# Designing an antibody against a DUF2513 protein

The target is a DUF2513 domain-containing protein from Lactiplantibacillus plantarum, possibly just one domain of it.

Target sequence: MELNHELIRSLLLFVESNDSLLGVSDDQLRDFVKKQNVSYEQLTYVIRRLEEKDLINAYIQTGSNIVVDMSINSLTFDGHAYLDNIRDPEVWKKTKSVTSKLASVSMDIAVKVASNVVIKMLGLD

The binder is an antibody Fv, with each chain numbered sequentially.

Starting design: VH: QVQLVQSGGGVVQPGRSLKLSCLASGYDLDDLRINWVKQRPGRGLEWIGRIRYNDGTTHYNQDFKDRFTISRDKSKNTLYLQMNSLRPEDTAVYYCARLENQSLSDWGQGTLVTVSS VL: DIQMTQSPSTLSASVGDRVTITCKASENIKILLSWYQQKPGKAPKLLIYGAFRLQTGVPSRFSGSGSGTDFTLTISSLQPDDFATYYCGQKMDKIITFGQGTKVEVK

Here is the predicted structure of the unmutated complex.
Amino acid sequence: MELNHELIRSLLLFVESNDSLLGVSDDQLRDFVKKQNVSYEQLTYVIRRLEEKDLINAYIQTGSNIVVDMSINSLTFDGHAYLDNIRDPEVWKKTKSVTSKLASVSMDIAVKVASNVVIKMLGLD
Amino acid sequence: QVQLVQSGGGVVQPGRSLKLSCLASGYDLDDLRINWVKQRPGRGLEWIGRIRYNDGTTHYNQDFKDRFTISRDKSKNTLYLQMNSLRPEDTAVYYCARLENQSLSDWGQGTLVTVSS
Amino acid sequence: DIQMTQSPSTLSASVGDRVTITCKASENIKILLSWYQQKPGKAPKLLIYGAFRLQTGVPSRFSGSGSGTDFTLTISSLQPDDFATYYCGQKMDKIITFGQGTKVEVK
Repeated sequence: MELNHELIRSLLLFVESNDSLLGVSDDQLRDFVKKQNVSYEQLTYVIRRLEEKDLINAYIQTGSNIVVDMSINSLTFDGHAYLDNIRDPEVWKKTKSVTSKLASVSMDIAVKVASNVVIKMLGLD
Repeated sequence: QVQLVQSGGGVVQPGRSLKLSCLASGYDLDDLRINWVKQRPGRGLEWIGRIRYNDGTTHYNQDFKDRFTISRDKSKNTLYLQMNSLRPEDTAVYYCARLENQSLSDWGQGTLVTVSS
Repeated sequence: DIQMTQSPSTLSASVGDRVTITCKASENIKILLSWYQQKPGKAPKLLIYGAFRLQTGVPSRFSGSGSGTDFTLTISSLQPDDFATYYCGQKMDKIITFGQGTKVEVK
């Protein structure tokens, strides 16, 4: 499955806006997928990739090899850093422009490109 | 369903090197993240670092970063802890453990390393 | 780094006792806290993750509670199999840190 980076940006913003002690619940995530017009399976794929890259702290429960419950407790330090870069519409626009040259973009590439875009915009290169 | 079988320990002299192995098996090895944990005799647990099996990305406890290297060989389904310039205080049991749900869910059986003259 | 402090360091108890172990984090870790059990000569075993979530195969006499900086592991009725050392651990970010351990031994 190809990473949906627009969904990732929307999810990270959603997690940030829901800074409760328990984080974002499964019910909230199911409502989020309806609003984003994506499947729960597409969201699961995104959450696993974000968790593997250490951008979020997630809990994923499975039963009979099916995900039965998910929650996202928080953004990590790196998750906040990535979001801080891409929340700015100009950074996001330029990040998408750079990454559009590729057939698919890994989470690792997206993070590096966004950071480089910010560095270039600030003249620190 | 992940199983972790450890090997490679032993008795070594100070200043020498040793490479510990952690053989992994299970369905989602590409999602596997393996941590190394040190436990000195009669002491608590100390996290050394972690590797993401899929792409080899590592994170380290700064106390170990200069002498210890974590790696993997996908052709052998094996994770490694390379320990260099060994000191007597490195005498410990070393565990590999899977990170899942922000916790160490599955542990290898442990490997004893003894650093002694 | 986030430091984890357990108390007590050692606890003497009898079969049937209610046992309570506490863990304090040096900063807010929300619910990103785990509990481990270790017996002599054996690897640690995960009991509780997410402060209160019981790992598969762990008896229901074990429970966890707390949030923020203060966490508790409770054994409702101690069994002979429960004499062991218990560790809390956190992973709020990249780094994992553990408490120093609590030894539960026969009274």

The site includes an acidic helical patch around Glu51 and Glu52, strands carrying Asn57, Tyr59 and Asn73, and a loop bearing Leu21 and Leu22. Binder residues are labelled VH or VL, and unlabelled residues belong to the target. Each design is compared with the parent, the best design so far. All structures and binding effects are computed estimates, still awaiting experimental confirmation.

## VH Arg33Ile, VL Gly50Asn, VL Lys91Arg

What happens with isoleucine in place of VH Arg33, asparagine in place of VL Gly50 and arginine in place of VL Lys91?

Result: A large predicted loss, with no reliable pose. In the parent, VH Arg33 forms a salt bridge with Glu51, VL Lys91 pairs with Asp54, and VL Gly50 grazes Tyr59. Isoleucine cannot make a salt bridge, which may contribute.

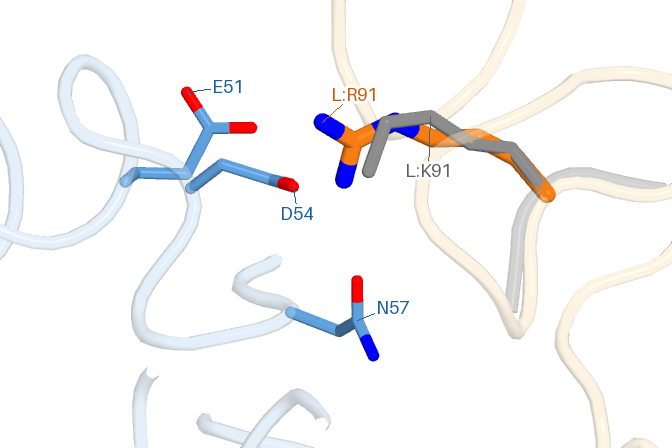
VL Lys91Arg overlaid on the parent's pose near Glu51, Asp54 and Asn57, with the old side chain gray, the new one orange and target residues blue. These views use one predicted model apiece and draw its polar contacts as dashes; the text goes by what most predictions agree on, which may be fewer bonds.

## VH Arg52Lys, VH Asn101Arg

How does a design fare with lysine in place of VH Arg52 and arginine in place of VH Asn101?

Result: It scores far below the parent and cannot be placed confidently. VH Arg52 originally pairs with Glu52, while VH Asn101 rests on Tyr59 and hydrogen-bonds to the Ile60 backbone. Lysine preserves the charge, so the bulky new arginine is a plausible suspect.

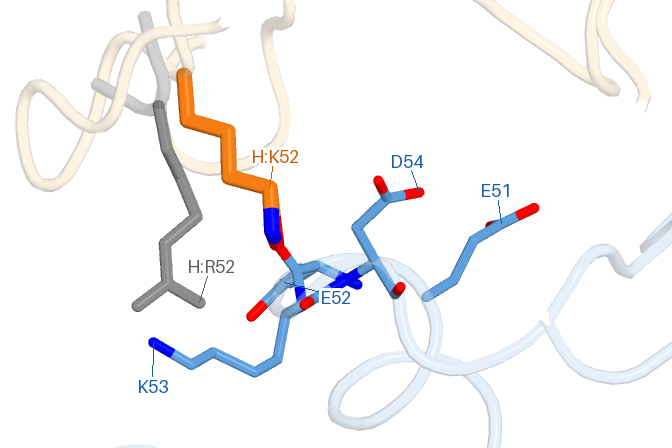
VH Arg52Lys near Glu51, Glu52, Lys53 and Asp54.

## VH Arg33Asn, VH Asn101Val

What about asparagine in place of VH Arg33 and valine in place of VH Asn101?

Result: The pair is expected to hurt badly, and no dependable pose emerges. Asparagine lacks the charge VH Arg33 offers Glu51, and valine's side chain cannot hydrogen-bond to the Ile60 backbone. Either could matter.

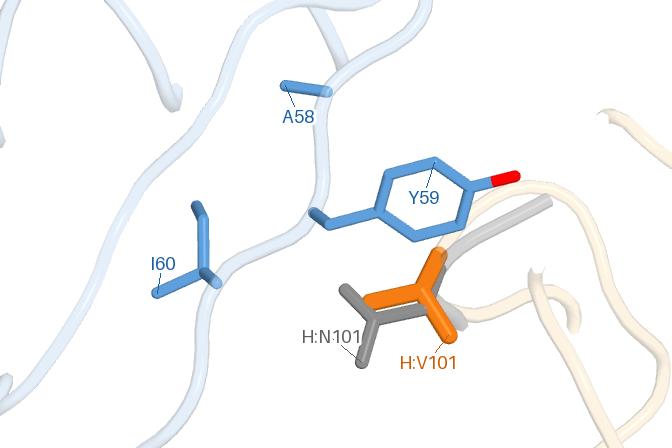
VH Asn101Val overlaid on the parent's pose beside Ala58, Tyr59 and Ile60.

## VL Arg53His

What does histidine in place of VL Arg53 do?

Result: The design scores about level with the parent, which is kept. In CDR-L2, the arginine only brushes Tyr59, Asp69 and Ser71, whereas histidine hydrogen-bonds to Gln61. Small gains and a loss elsewhere may roughly cancel.

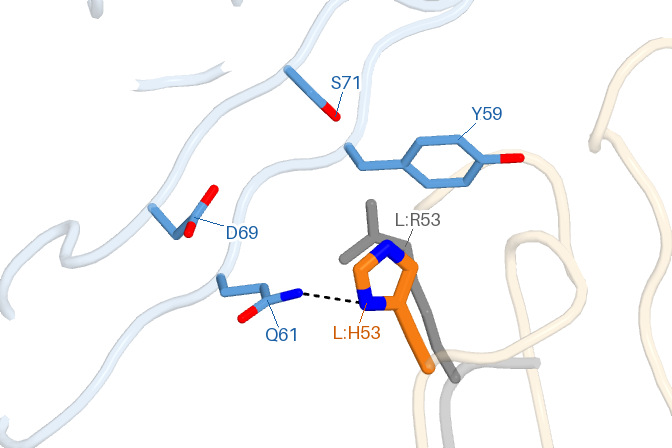
VL Arg53His among Tyr59, Gln61, Asp69 and Ser71.

## VL Leu32Phe, VL Lys91Arg

What follows from phenylalanine in place of VL Leu32 and arginine in place of VL Lys91?

Result: The design is far less likely to bind, by the model, and its pose is unresolved. VL Leu32 nestles against Asn57, Tyr59 and Asn73, where a ring may not fit. Arginine retains the charge facing Asp54.

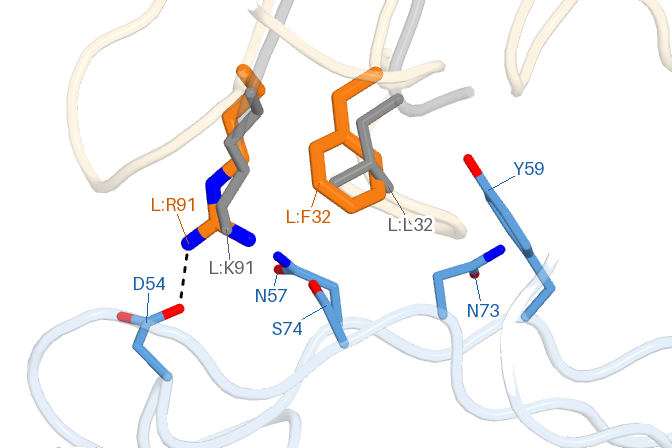
VL Leu32Phe and VL Lys91Arg with Asp54, Asn57, Tyr59 and Asn73.

## VL Ile31Ala

How does alanine in place of VL Ile31 compare?

Result: A predicted gain, making this the new parent. The CDR-L1 residue gives up its packing on Leu22 but keeps its backbone hydrogen bond to Tyr59. VH Arg52 also trades its Glu52 salt bridge for a bond to that residue's backbone. These contacts do not explain the gain, though a smaller side chain may relieve crowding.

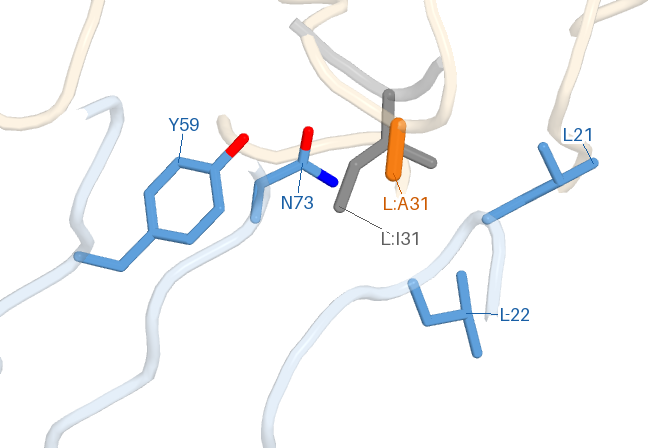
VL Ile31Ala near Leu21, Leu22, Tyr59 and Asn73.

## VH Asp55Glu, VH Asn101Ile, VL Gly50Asp

What comes of glutamate in place of VH Asp55, isoleucine in place of VH Asn101 and aspartate in place of VL Gly50?

Result: The trio is predicted to destabilize the complex severely, and the pose shifts. VH Glu55 pairs with the target's Arg30, leaving the vicinity of Asp108. VH Ile101 abandons Tyr59 and Ile60 for a backbone bond to the target's Asp31, and VL Asp50 makes no lasting contact. VH Arg33 and VH Gln102 lose their hydrogen bonds to Glu51, so the new contacts apparently compensate poorly.

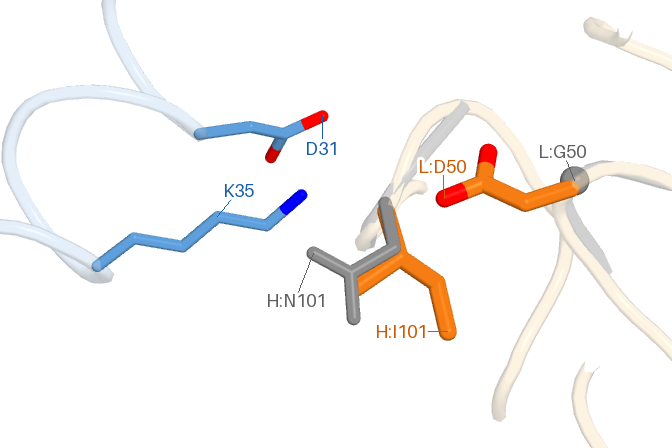
VH Asn101Ile and VL Gly50Asp near the target's Asp31 and Lys35, with the parent overlaid on the new pose.

## VH Asn101Ser, VL Leu32Asn

What is the effect of serine in place of VH Asn101 and asparagine in place of VL Leu32?

Result: The design scores below the parent. Serine keeps the Tyr59 and Ile60 contacts, and VL Asn32 adds hydrogen bonds to Tyr59 and Asn73. The loss is therefore hard to explain, although VH Glu100 now sits near the similarly charged Glu51.

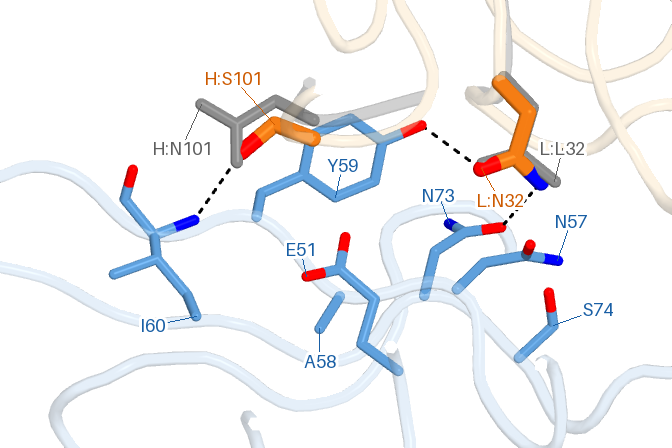
VL Leu32Asn and VH Asn101Ser with Asn57, Tyr59, Ile60 and Asn73.

## VL Ala31Leu, VL Leu32Tyr

What happens with leucine in place of VL Ala31 and tyrosine in place of VL Leu32?

Result: A steep predicted loss, without a trustworthy pose. The parent's residues lie against Tyr59, Asn57 and Asn73. Enlarging both probably crowds CDR-L1 against these strands.

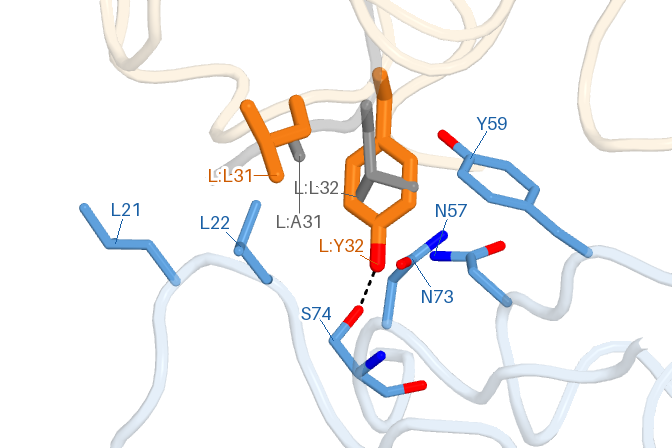
VL Leu32Tyr and VL Ala31Leu near Leu22, Asn57, Tyr59 and Asn73.

## VL Lys30Arg, VL Leu32Asn

How about arginine in place of VL Lys30 and asparagine in place of VL Leu32?

Result: The pair is expected to help, and both replacements carry forward. Lysine simply leans on Leu21, Asn73 and Ser74, whereas arginine keeps the Leu21 contact and hydrogen-bonds to Asn73 and the Ser20 backbone. VL Asn32 adds bonds to Tyr59, Asn73 and Ser74, though VL Ala31 loses its bond to Tyr59. This polar surface seems to suit hydrogen-bonding partners. Since VL Asn32 also appears in a lower-scoring design, its separate value is uncertain.

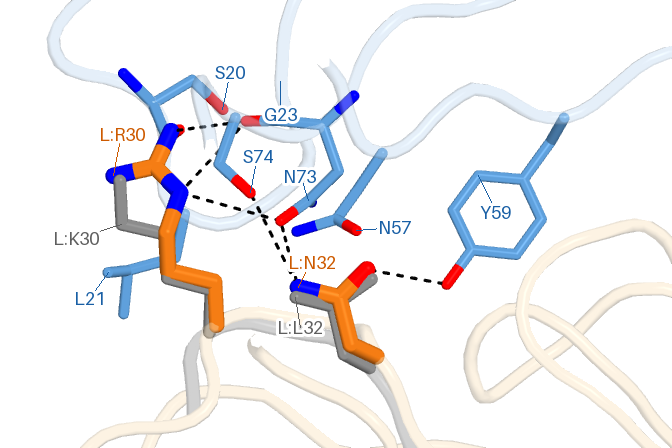
VL Lys30Arg and VL Leu32Asn with Ser20, Leu21, Tyr59, Asn73 and Ser74.

## VL Gly50Gln

What does glutamine in place of VL Gly50 change?

Result: The design is less likely to bind, by the model. Where glycine hardly reaches Tyr59, glutamine packs against it and hydrogen-bonds to Ser71. However, VL Arg53 loses those same contacts, and VL Arg30 loses a bond to Asn73. The added side chain seems to displace a useful neighbour.

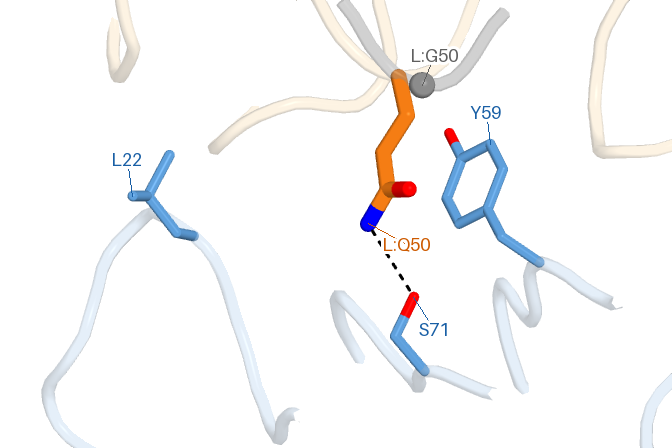
VL Gly50Gln beside Leu22, Tyr59 and Ser71.

## VH Arg52Leu, VL Arg30Ala, VL Asn32Asp

What follows from leucine in place of VH Arg52, alanine in place of VL Arg30 and aspartate in place of VL Asn32?

Result: The design scores far below the parent. VH Leu52 exchanges a repulsion with Lys53 for packing on Glu52, and VL Asp32 keeps the asparagine's hydrogen bonds while adding one to Asn57. VL Ala30, however, cannot reach Ser20 or Leu21 and only skims Asn73. That lost hold may contribute, as may VL Arg53 losing its salt bridge to Asp69.

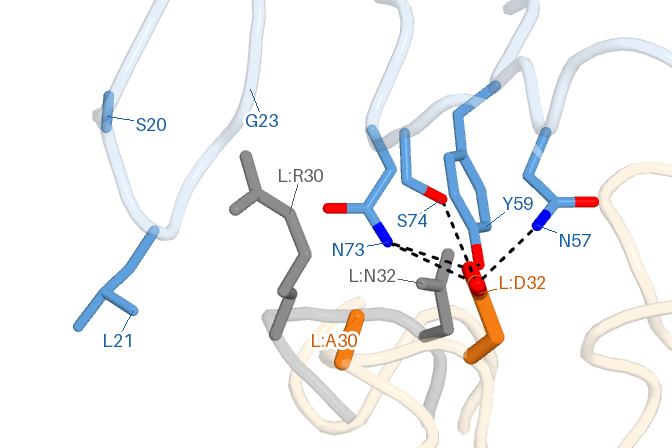
VL Asn32Asp and VL Arg30Ala with Ser20, Leu21, Asn57, Tyr59 and Asn73.

## VH Arg52His, VH Gln102Ser, VL Ala31Asn

How does a design fare with histidine in place of VH Arg52, serine in place of VH Gln102 and asparagine in place of VL Ala31?

Result: These replacements are expected to hurt greatly. Histidine leaves Lys53 and scarcely meets Glu52. Serine swaps glutamine's bonds to Glu51 and the Ala58 backbone for one to Asn57. VL Asn31 bonds to the Leu21 backbone but loses alanine's contact with Leu22. Extra bulk in CDR-L1 is a possible cause, though not an isolated one.

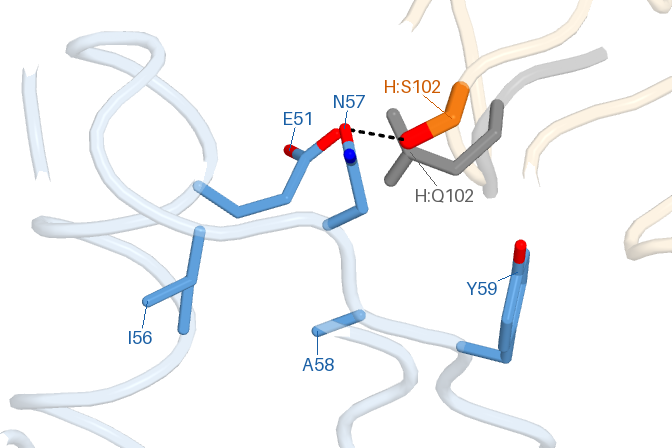
VH Gln102Ser near Glu51, Asn57, Ala58 and Tyr59.

## VL Ala31Leu, VL Lys94Pro

What about leucine in place of VL Ala31 and proline in place of VL Lys94?

Result: A large predicted loss, with no settled pose. Leucine may crowd the spot where alanine meets Leu21 and Leu22. Proline cannot form lysine's salt bridge to Asp78 and could distort CDR-L3.

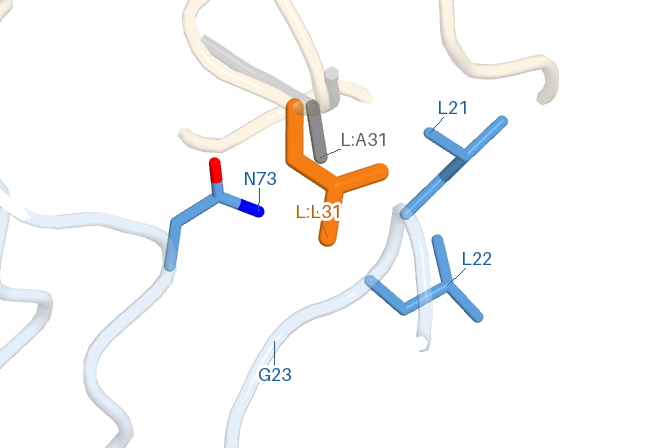
VL Ala31Leu overlaid on the parent's pose near Leu21, Leu22 and Asn73.

## VH Gln102Arg, VL Arg30Ile, VL Asp93Glu

What comes of arginine in place of VH Gln102, isoleucine in place of VL Arg30 and glutamate in place of VL Asp93?

Result: The combination is predicted to destabilize the complex strongly. VH Arg102 turns a hydrogen bond with Glu51 into a salt bridge, and VL Glu93 moves from the similarly charged Asp54 to Thr76 and Phe77. Both look favorable, but VL Ile30 merely packs on Asn73 and Ser74. Losing arginine's hydrogen bonds to Ser20 and Asn73 may outweigh the additions.

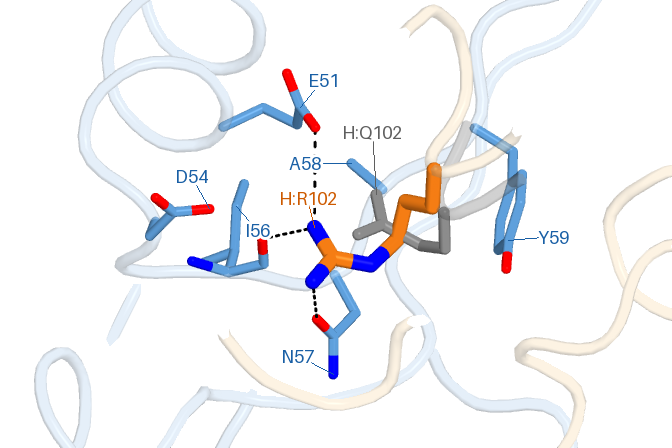
VH Gln102Arg with Glu51, Ile56, Asn57 and Tyr59.

## VH Asp31Asn, VH Gln102Ser, VL Lys91Arg

What is the effect of asparagine in place of VH Asp31, serine in place of VH Gln102 and arginine in place of VL Lys91?

Result: The design scores above the parent and succeeds it. VH Asn31 forfeits a salt bridge to Arg49 but rests on Glu52 without charge repulsion. VH Ser102 releases Glu51 and Ala58, bonds to Asn57 and still touches Tyr59. VL Arg91 keeps the Asp54 salt bridge and adds a backbone bond to Asn57, while VH Arg33 now reaches Asp54 too. Better charge matching may explain the gain. The serine and arginine each appear in losing designs as well, so credit belongs to the combination.

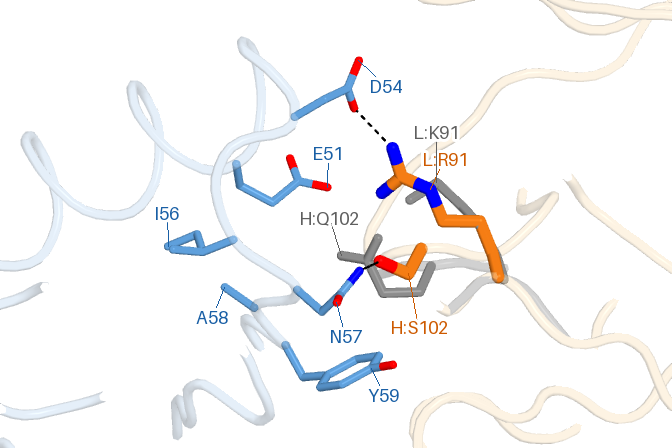
VH Gln102Ser and VL Lys91Arg with Glu51, Asp54, Asn57 and Tyr59.

## VL Ile29His

What does histidine in place of VL Ile29 do?

Result: It is expected to hurt substantially, so the parent stays. Isoleucine only grazes Asn73, and histidine makes no persistent contact. Yet VL Ala31 loses its hold on Leu21 and Leu22, and VH Ser102 leaves Tyr59. The isoleucine probably supports the shape of CDR-L1.

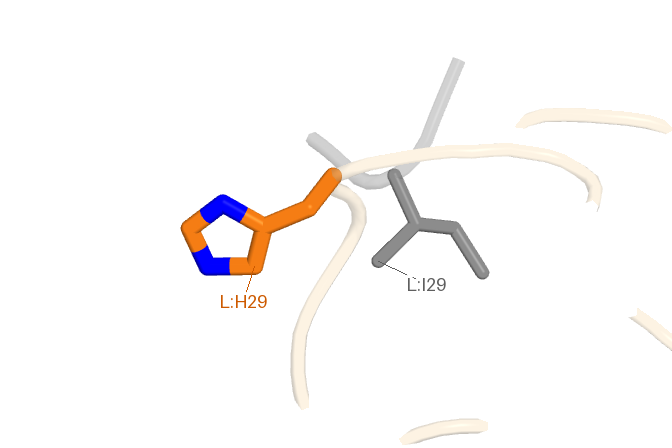
VL Ile29His, with no target residue close enough to be drawn.

## What the target wants

The best design carries VH Asn31 and VH Ser102 with VL Arg30, VL Ala31, VL Asn32 and VL Arg91. It scores far above the start, and its predicted interface is confident.

Final design: VH: QVQLVQSGGGVVQPGRSLKLSCLASGYDLDNLRINWVKQRPGRGLEWIGRIRYNDGTTHYNQDFKDRFTISRDKSKNTLYLQMNSLRPEDTAVYYCARLENSSLSDWGQGTLVTVSS VL: DIQMTQSPSTLSASVGDRVTITCKASENIRANLSWYQQKPGKAPKLLIYGAFRLQTGVPSRFSGSGSGTDFTLTISSLQPDDFATYYCGQRMDKIITFGQGTKVEVK

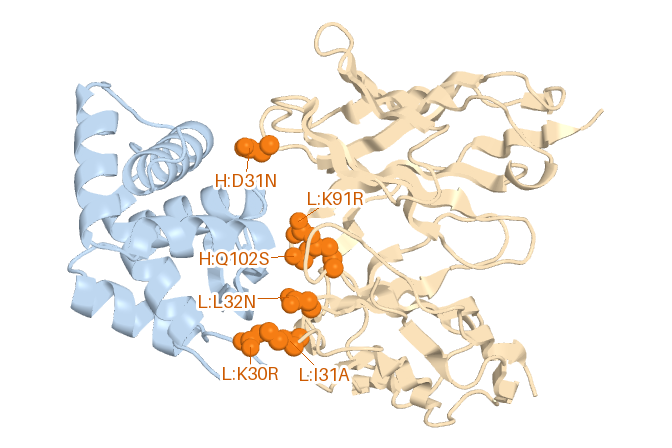
The whole final complex, with the target pale blue, the binder pale orange and side chains that differ from the start as orange spheres.

The predictions favor positive charge facing the target's acidic residues: VH Arg33 at Glu51 and Asp54, VL Arg91 at Asp54, VL Lys94 at Asp78, VL Arg53 at Asp69 and VH Arg52 at Asp108. Neutral VH Asn31 sits against Glu52. Along the strands they favor compact polar side chains, with VH Asn101, VH Ser102 and VL Asn32 engaging Asn57, Tyr59, Ile60 and Asn73. In CDR-L1, they favor a long hydrogen-bond donor at VL position 30, a small residue at VL position 31 and isoleucine retained at VL position 29.

The predictions discourage bulk at VL positions 31 and 50, aromatic rings at VL position 32, and removal of VL Arg30 or VH Arg33. Every design replacing VH Arg52 or VH Asn101 also scores lower. Most of these warnings come from combined replacements, so the evidence for single positions is firmest at VL 29, VL 31 and VL 50.